# Fitting a minibinder to the strands of YigI

The surface covered by this binder was a stretch of β-strands and adjoining loops on YigI, a medium/long-chain acyl-CoA thioesterase from Clostridia. Hydrophobic side chains lay among acidic and basic ones there, so a partner faced greasy patches and charges within a small area.

The target sequence: MESQAANYKEKVLQSFNKRGLIHTLGIEIVDFGPGWFHTKMVPHPKILQQHNYVHAGALATMADHTSGFASYSLMAEKEEVLTIEFKINLLRPAKGELIICRAKVLKPGRRIYVSESEVFSVNEGIEKLVAKATVTLAVVEMD

The starting minibinder, 70 residues long: MLIDVAKGILIIYLEPGGKPYYPKFKSEEDMEKLLKEYGLAKSDSVKADNEENKEKIEKFVKKVIELQKQ

Predicted starting complex, target first:
């Protein structure tokens, strides 16, 4: 896949660093390219539910955000991304030293993108798939 | 190619967009000594974003793979 913006890396980095909730949850960029995006999150007490698993809301935010940025990496310089809807399946309890999310664009479009993300817990070097999301995103101009 | 360290875990990405590799060490100290030997100990993440870093990362990853075979 090829980005519609020659400067897509700068565009992504500027936008990602301005998100308050994402920083509050501790979601950080690992790496990205045209149509794909990887993030990480170290579990901490404020995102755990009562059984010390990562809260479904934190996983959902991570999946939505990572998928959104996978789509955003392909968009033109003046285009922005907004989530229309997503479905997430919580497949396993998310317990681990590290949480990883890998997203990719399934279908780019002029006005609508569909992206997919997989969320993994990591323990002792082993990844387990804990959630999977399909995200529908709109292209907008924000000015 | 990218290497990252998160909460004492070494994470190696061989290909852009690929699945990471999580090599094991006997101790965090052993991991840190090896990173320092290859000039990689100064940050939590080092990307192959220039030729110098690319060479360091490739040499380091080759060494890590060899050590995992022992």
């Amino acid at each position: 896949m090829e980005s519609q913006a020659a400067n897509y890396k700068e565009k992504v980095l500027q936008s990602f660093n301005k998100r308050g909730l994402i920083h509050t949850l501790g979601i950080e960029i690992v790496d990205f390219g045209p149509g794909w995006f990887h993030t990480k999150m170290v579990p901490h007490p404020k995102i755990l539910q009562q059984h010390n698993y990562v809260h479904a809301g934190a996983l959902a935010t991570m999946a939505d955000h990572t998928s959104g940025f996978a789509s955003y990496s392909l968009m033109a310089e003046k285009e922005e991304v907004l989530t229309i809807e997503f479905k997430i399946n919580l497949l396993r309890p998310a317990k681990g030293e590290l949480i990883i999310c890998r997203a990719k664009v399934l279908k780019p479009g002029r006005r609508i993108y569909v992206s997919e993300s997989e969320v993994f817990s990591v323990n002792e070097g082993i990844e387990k798939l804990v959630a999977k999301a399909t995200v529908t995103l709109a292209v907008v101009e924000m000015d | 190619m990218l290497i990252d360290v998160a909460k004492g875990i070494l994470i190696i990405y061989l290909e852009p967009g690929g699945k990471p590799y999580y090599p094991k060490f006997k101790s965090e100290e052993d991991m840190e000594k090896l990173l320092k030997e290859y000039g990689l100990a100064k940050s939590d993440s080092v990307k192959a974003d220039n030729e110098e870093n690319k060479e360091k990362i490739e040499k380091f990853v080759k060494k890590v793979i060899e050590l995992q075979k022992q």

From the binder's first strand, Leu2 rested on target Val30 and Asp31, Asp4 formed a salt bridge with target Lys40, and Ala6 met target Leu98. Binder Lys7, in the following loop, lay against target Val42. The second strand placed Ile9 on target Glu97 and Tyr13 on target Val30. Beyond it, binder Pro16 touched target Trp36, while binder Tyr22 and Lys24 reached the target's segment from Val122 to Glu127.

A script chose the changes, making each variant from the running best. All structures and binding effects described here were predicted by computer, and none was measured in an experiment.

## The loops and the edges of the interface

Changing lysine 19 to arginine was predicted to be neutral. The binder's lysine had only grazed target Arg102 and Glu127. Arginine made a salt bridge with the glutamate but also approached the positively charged Arg102, so attraction and repulsion may have cancelled. The starting design remained the running best.

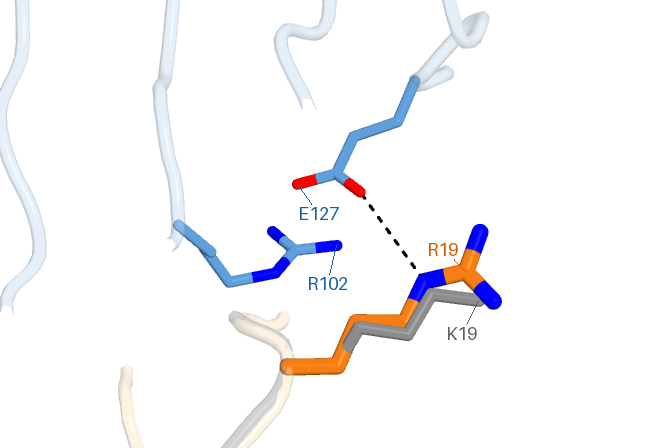
Lysine 19 to arginine beside target Arg102 and Glu127, with the old side chain in gray, the new one in orange and target residues in blue. Each close-up shows one of several predicted models, with close polar atoms joined by dashes; the text counts only contacts that most of the models share.

Lysine 47 to valine was predicted to be tolerated, with no gain, and was not kept. This binder loop position gave up its faint contact with target Val30 and Asp31, and binder Leu2 slipped off Val30. Neither contact seemed to contribute much in this setting.

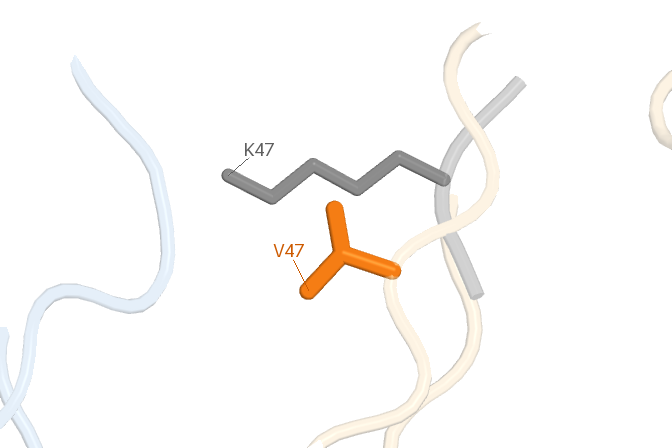
Lysine 47 to valine, with the old binder laid onto the new pose and no target residue near enough to draw.

A variant combining lysine 7 to arginine, isoleucine 9 to glutamate and proline 20 to threonine was predicted to be severely damaging. The binder could no longer be placed reliably on the target. Ile9 had packed against target Glu97, so a glutamate there could have brought like charges together, although the effects of the individual changes could not be separated.

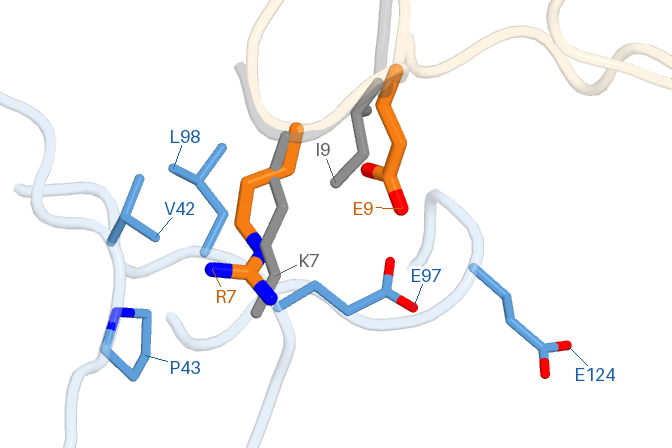
Lysine 7 to arginine and isoleucine 9 to glutamate, with target Val42, Glu97 and Leu98 among the residues drawn.

With leucine 2 changed to glutamate, predicted binding was weaker. The leucine had covered target Val30 and Asp31 from the first strand, and its replacement left the binder's position uncertain. An acidic side chain beside Asp31 was a plausible source of repulsion.

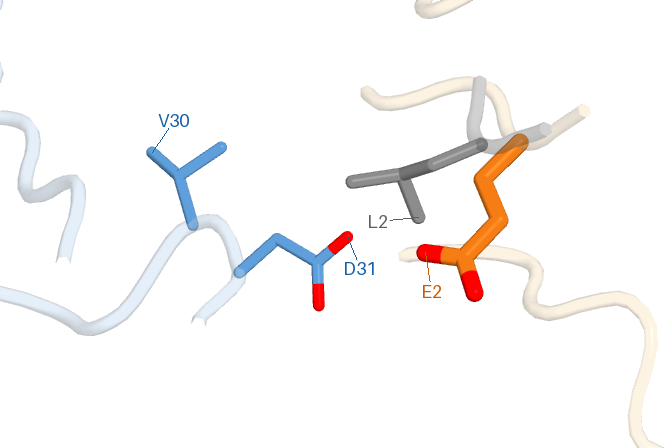
Leucine 2 to glutamate next to target Val30 and Asp31.

Tyrosine 22 to arginine was predicted to be strongly deleterious. This loop tyrosine had lain across target Val122, Gly125 and Glu127 and hydrogen-bonded to the glutamate. Arginine could in principle pair with that acid, yet no dependable complex emerged, suggesting that a complementary charge was a poor substitute for the ring's fit.

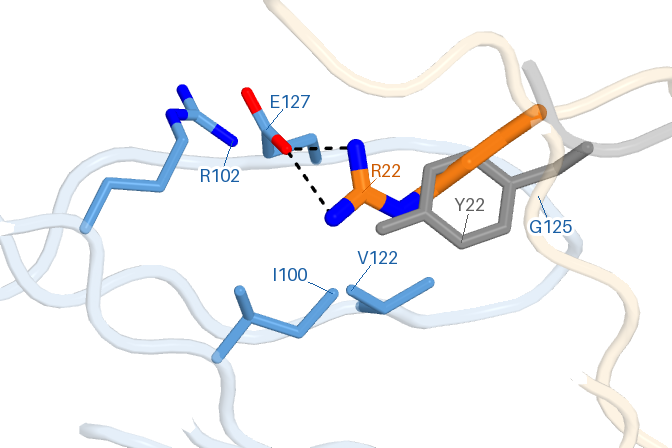
Tyrosine 22 to arginine among target Ile100, Arg102, Val122, Gly125 and Glu127.

## Around target Lys40 and Val30

Aspartate 4 to serine was predicted to be advantageous, and the variant became the running best. The first strand's salt bridge with target Lys40 gave way to a hydrogen bond, and the backbone of binder Val5 also bonded to that lysine. Binder Tyr13 gained packing and a hydrogen bond with target His38, while binder Leu2 and Ala6 lost touch with target Val30 and Leu98, respectively. The small, neutral serine may have let the strands settle into a better hydrogen-bonding position.

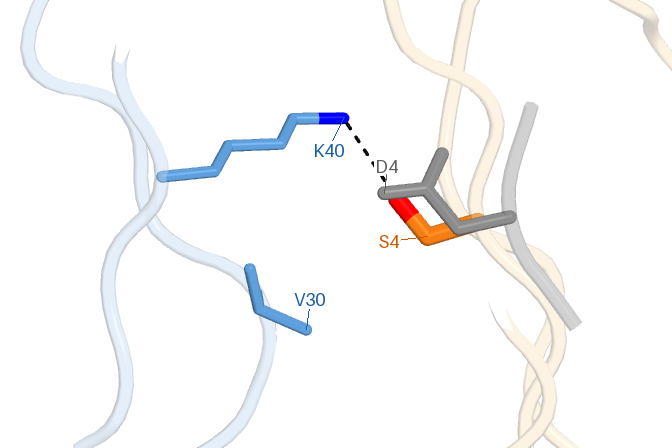
Aspartate 4 to serine near target Val30 and Lys40.

Changing serine 45 to proline made predicted binding stronger, and the proline was carried forward with Ser4. Both the old and new residues merely brushed target Ile29 and Val30. The differences lay elsewhere: binder Leu2 and Ala6 recovered their lost contacts, and binder Asp44 formed a salt bridge with target Lys40. Proline restricts the backbone, so it may have held this loop in a shape that presented the neighboring aspartate well.

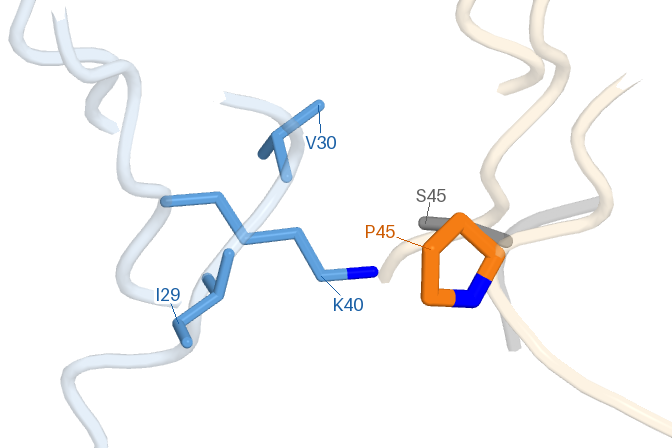
Serine 45 to proline with target Ile29, Val30 and Lys40.

Serine 4 to aspartate, a return to the original residue, was predicted to be deleterious. The salt bridge with target Lys40 came back, but the hydrogen bonds from binder Val5 to Lys40 and from binder Tyr13 to target His38 disappeared. Binder Ile9 also lost a contact it had by then made with target Leu98. Serine stayed, having been favored in both directions, apparently because the surrounding contacts were worth more than this charge pair.

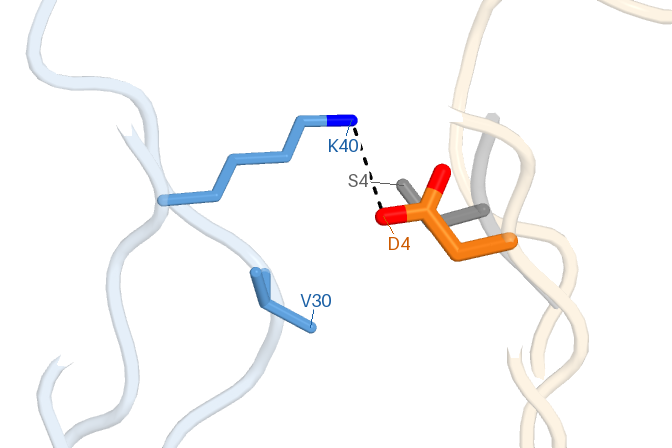
Serine 4 to aspartate beside target Val30 and Lys40.

Predicted binding was far weaker when leucine 2 to methionine, glycine 18 to asparagine and proline 20 to serine came together. No trustworthy arrangement of the complex was found. Binder Leu2 had packed on target Val30 and Asp31, whereas the loop's glycine and proline had hardly reached the target. Altered packing or altered loop shape could have been responsible.

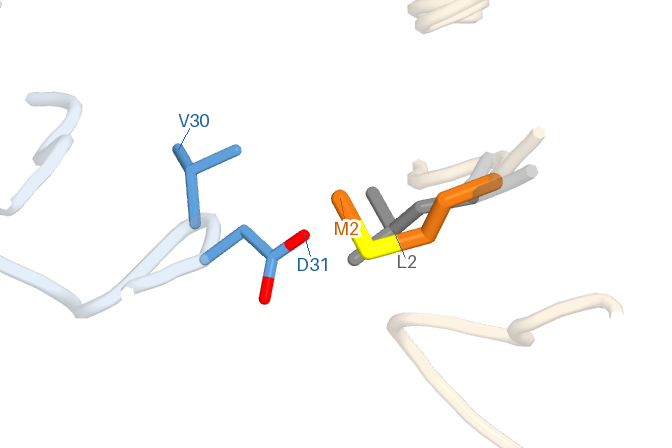
Leucine 2 to methionine at target Val30 and Asp31.

## The binder's strands and flanking loops

Isoleucine 9 to lysine was predicted to be highly damaging. From the second strand, isoleucine had contacted target Glu97 and Leu98. Lysine stayed against Glu97 and added a salt bridge to it, but left Leu98, and binder Tyr13 lost its hold on target His38. The new charge pair probably could not repay the lost hydrophobic packing and the disturbance farther along the strand.

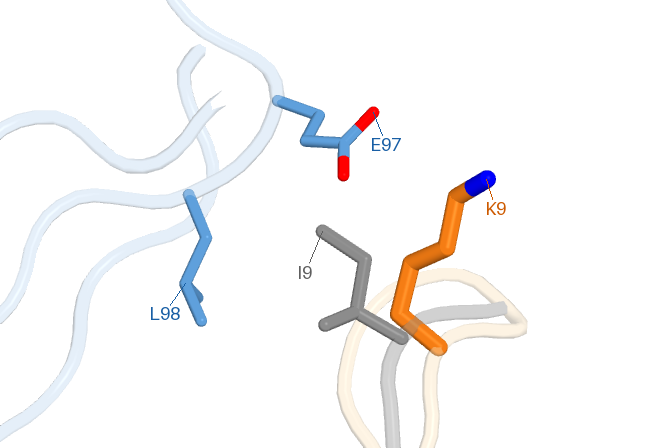
Isoleucine 9 to lysine opposite target Glu97 and Leu98.

After a change of lysine 47 to tyrosine, predicted binding was weaker. In the running best, this loop lysine now formed a salt bridge with target Asp31, despite sitting near target Lys9. Tyrosine instead packed against Asp31 and hydrogen-bonded to the backbone of target Val30. Losing the salt bridge may have been the cost, which would fit valine having been tolerated before that bridge existed.

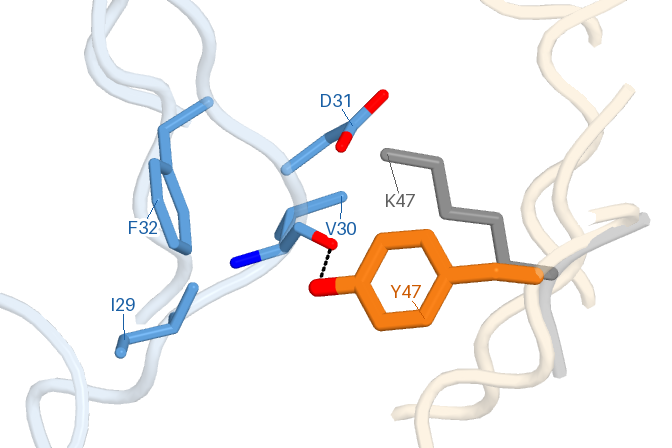
Lysine 47 to tyrosine along target Ile29, Val30, Asp31 and Phe32.

Glycine 17 to tyrosine was predicted to be very deleterious. Glycine had scarcely touched target Trp36 and His38, and tyrosine packed against Trp36, so the contacts did not explain the result. The binder loop may have needed a backbone conformation that glycine adopts more easily than other residues.

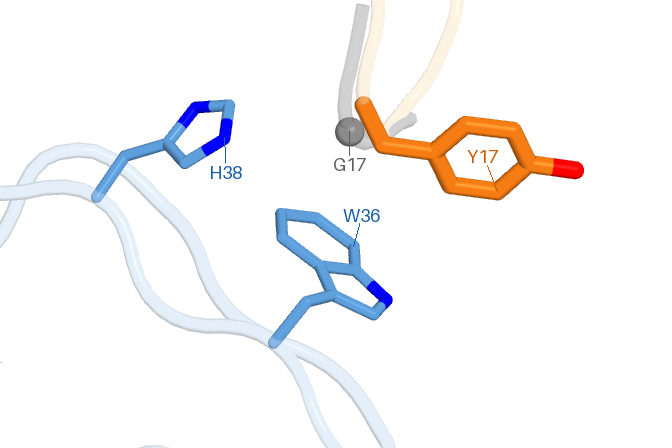
Glycine 17 to tyrosine near target Trp36 and His38.

On the second strand, isoleucine 11 to phenylalanine was predicted to be damaging. Isoleucine had touched target Leu98, while the ring reached target Val30 and Ile100 as well. That broader hydrophobic contact offered no obvious reason for the decline, though the extra bulk may have fitted awkwardly between the chains.

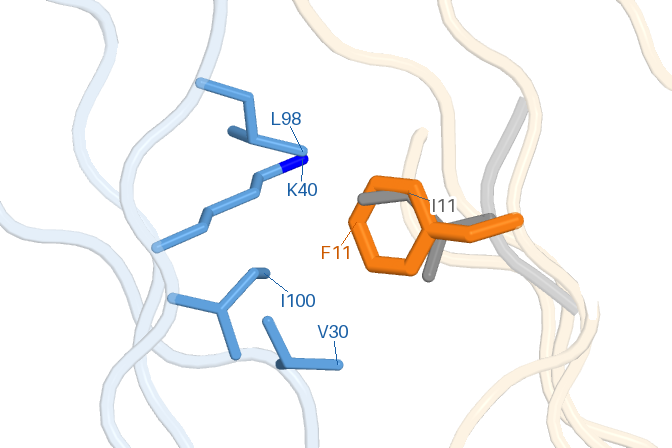
Isoleucine 11 to phenylalanine facing target Val30, Lys40, Leu98 and Ile100.

Together, alanine 6 to glutamine, lysine 7 to tryptophan and proline 45 to valine made predicted binding much weaker. The binder had no well-defined placement. Larger side chains had arrived where Ala6 met target Leu98 and Lys7 met target Val42, and the previously helpful proline was gone. Any of these could have contributed.

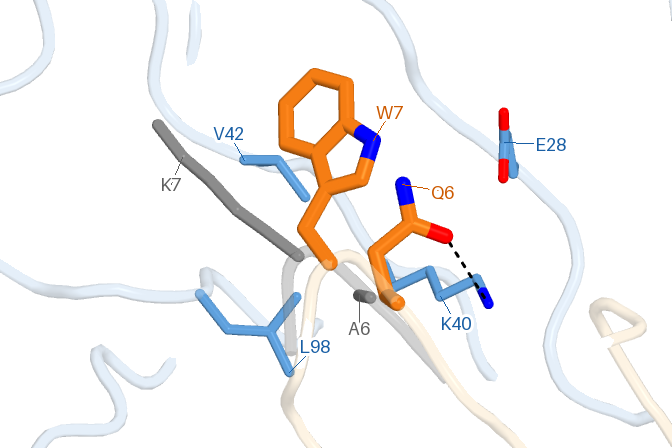
Alanine 6 to glutamine and lysine 7 to tryptophan, with target Glu28, Lys40, Val42 and Leu98.

The combination of leucine 2 to aspartate, tyrosine 22 to tryptophan and proline 45 to serine was predicted to be severely deleterious. Its structure was too uncertain to interpret. It put an acid near target Asp31, removed the tyrosine that bonded to target Glu127 and undid the loop proline. Each echoed an earlier result, but none could be singled out.

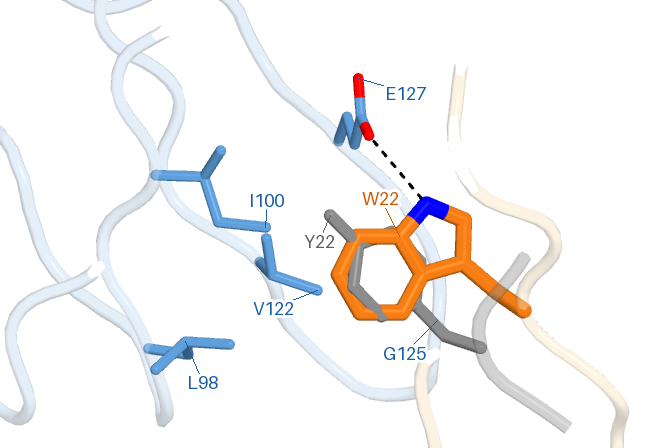
Tyrosine 22 to tryptophan with target Leu98, Ile100, Val122, Gly125 and Glu127.

Leucine 2 to isoleucine weakened predicted binding. The new side chain kept contact with target Asp31 but not Val30. That loss was an incomplete explanation, since earlier variants had shed the same contact without harm. Isoleucine branches closer to the backbone, which may have suited this end of the strand less well.

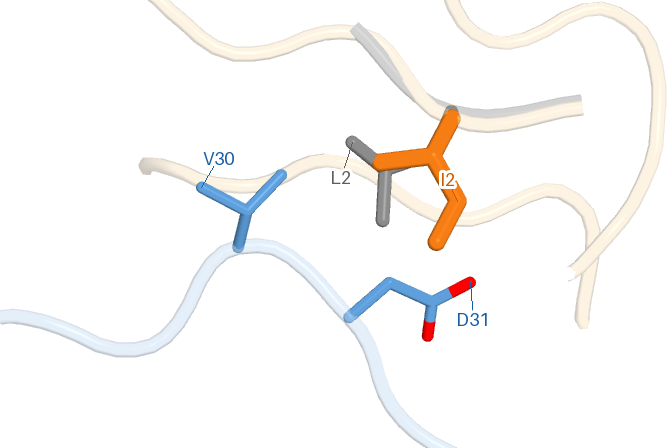
Leucine 2 to isoleucine beside target Val30 and Asp31.

## Across target Trp36, His38 and Arg102

Proline 16 to valine, lysine 19 to arginine and tyrosine 22 to isoleucine were jointly predicted to be strongly damaging. No convincing bound position remained. The arginine had been neutral alone in the starting design, so suspicion fell on the removal of binder Pro16 from target Trp36 and of binder Tyr22 from the patch around target Val122.

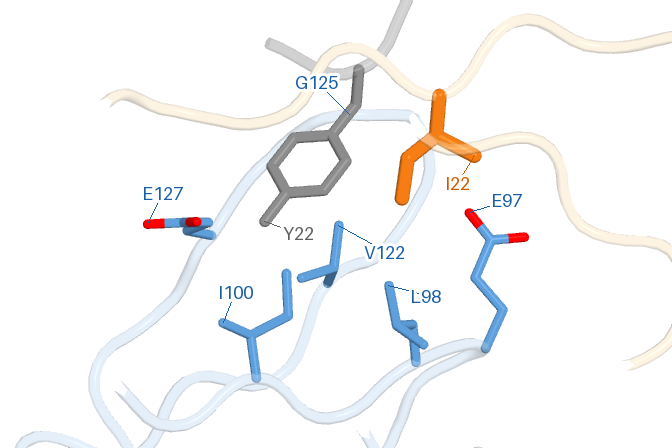
Tyrosine 22 to isoleucine, with target Val122, Gly125 and Glu127 among the residues drawn.

Leucine 2 to alanine, tyrosine 13 to histidine and proline 20 to histidine were jointly predicted to be highly beneficial, giving a new running best. Binder Pro20 had only skimmed target Arg102 and Glu127, whereas His20 lay against target Val30, His38, Ile100 and Arg102 and hydrogen-bonded to His38. Binder Tyr13 had contacted Val30 and His38, whereas His13 hydrogen-bonded to target Asp31 and packed against Asp31, Trp36 and His38.

Binder Ala2 left Val30 but stayed against Asp31, adding a backbone hydrogen bond to it. Elsewhere, binder Pro45 settled onto Val30, binder Lys47 no longer sat near target Lys9, and binder Ala6 lost target Leu98. Histidine's compact ring can both pack and hydrogen-bond, which plausibly suited this mixed surface, and the smaller residue at position 13 may have made room for His20. The gain belonged to the combination, as none of these changes was tried alone.

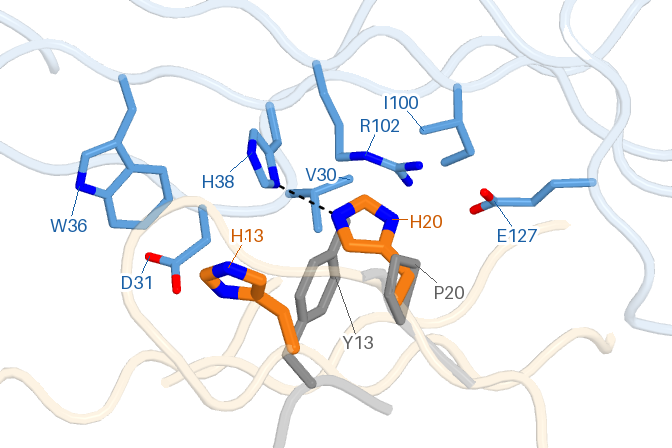
Tyrosine 13 to histidine and proline 20 to histidine, with target residues including Val30, Asp31, Trp36, His38, Ile100 and Arg102.

With alanine 2 to phenylalanine, histidine 20 to alanine and lysine 47 to tyrosine, predicted binding was far weaker, and the variant was set aside. The binder's location became unreliable. Alanine could hardly fill the space His20 had occupied, phenylalanine added bulk beside target Asp31, and tyrosine replaced a lysine now resting on target Phe32. Their separate costs were unknown.

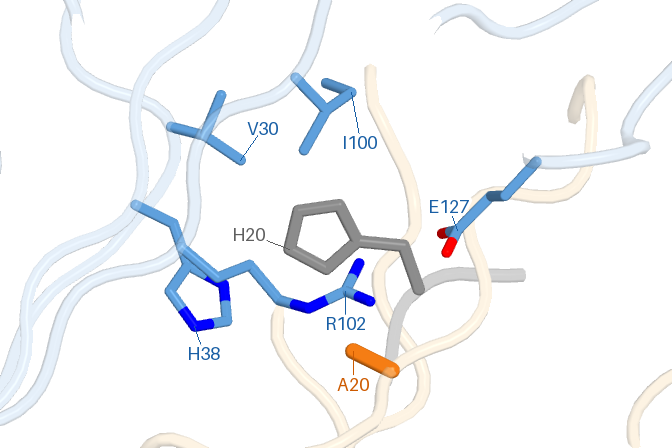
Histidine 20 to alanine amid target Val30, His38, Ile100, Arg102 and Glu127.

## The whole interface

The best design overall carried leucine 2 to alanine, aspartate 4 to serine, tyrosine 13 to histidine, proline 20 to histidine and serine 45 to proline. Its predicted binding was far stronger than that of the starting design, and its interface was modelled with confidence.

Its sequence: MAISVAKGILIIHLEPGGKHYYPKFKSEEDMEKLLKEYGLAKSDPVKADNEENKEKIEKFVKKVIELQKQ

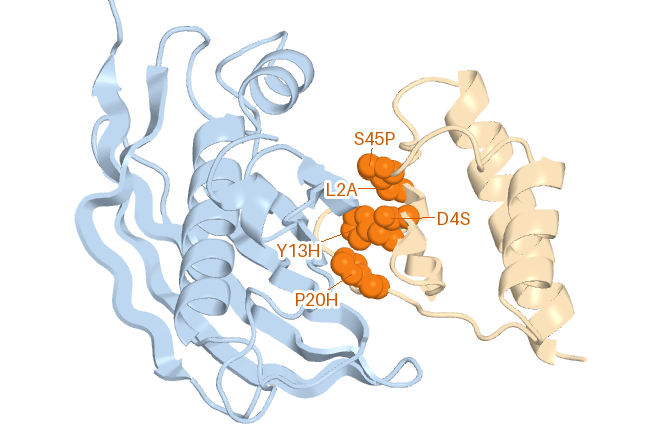
The whole final complex, with the target in pale blue, the binder in pale orange and side chains that differ from the start as orange spheres.

Along the binder's first strand, the predictions favored small residues and backbone hydrogen bonding: Ser4, with the backbone of Val5, at target Lys40, and Ala2, as part of a combination, at target Asp31. On the second strand they favored isoleucines at positions 9 and 11 over target Leu98. Compact polar rings at binder positions 13 and 20, introduced alongside Ala2, covered the area around target His38. In the binder's loops, the preferred design kept Pro16 on target Trp36, glycine at 17, tyrosine at 22 against target Val122 and Glu127, and proline at 45 beside the Asp44 salt bridge to target Lys40.

The predictions disfavored an acid or isoleucine at binder position 2, aromatic replacements at 11, 17 and 47, and every variant that removed Tyr22. They also disfavored salt bridges from positions 4 and 9, which came at the expense of packing and hydrogen bonds elsewhere. On this surface, a new contact was best judged by what happened to the rest of the modelled interface.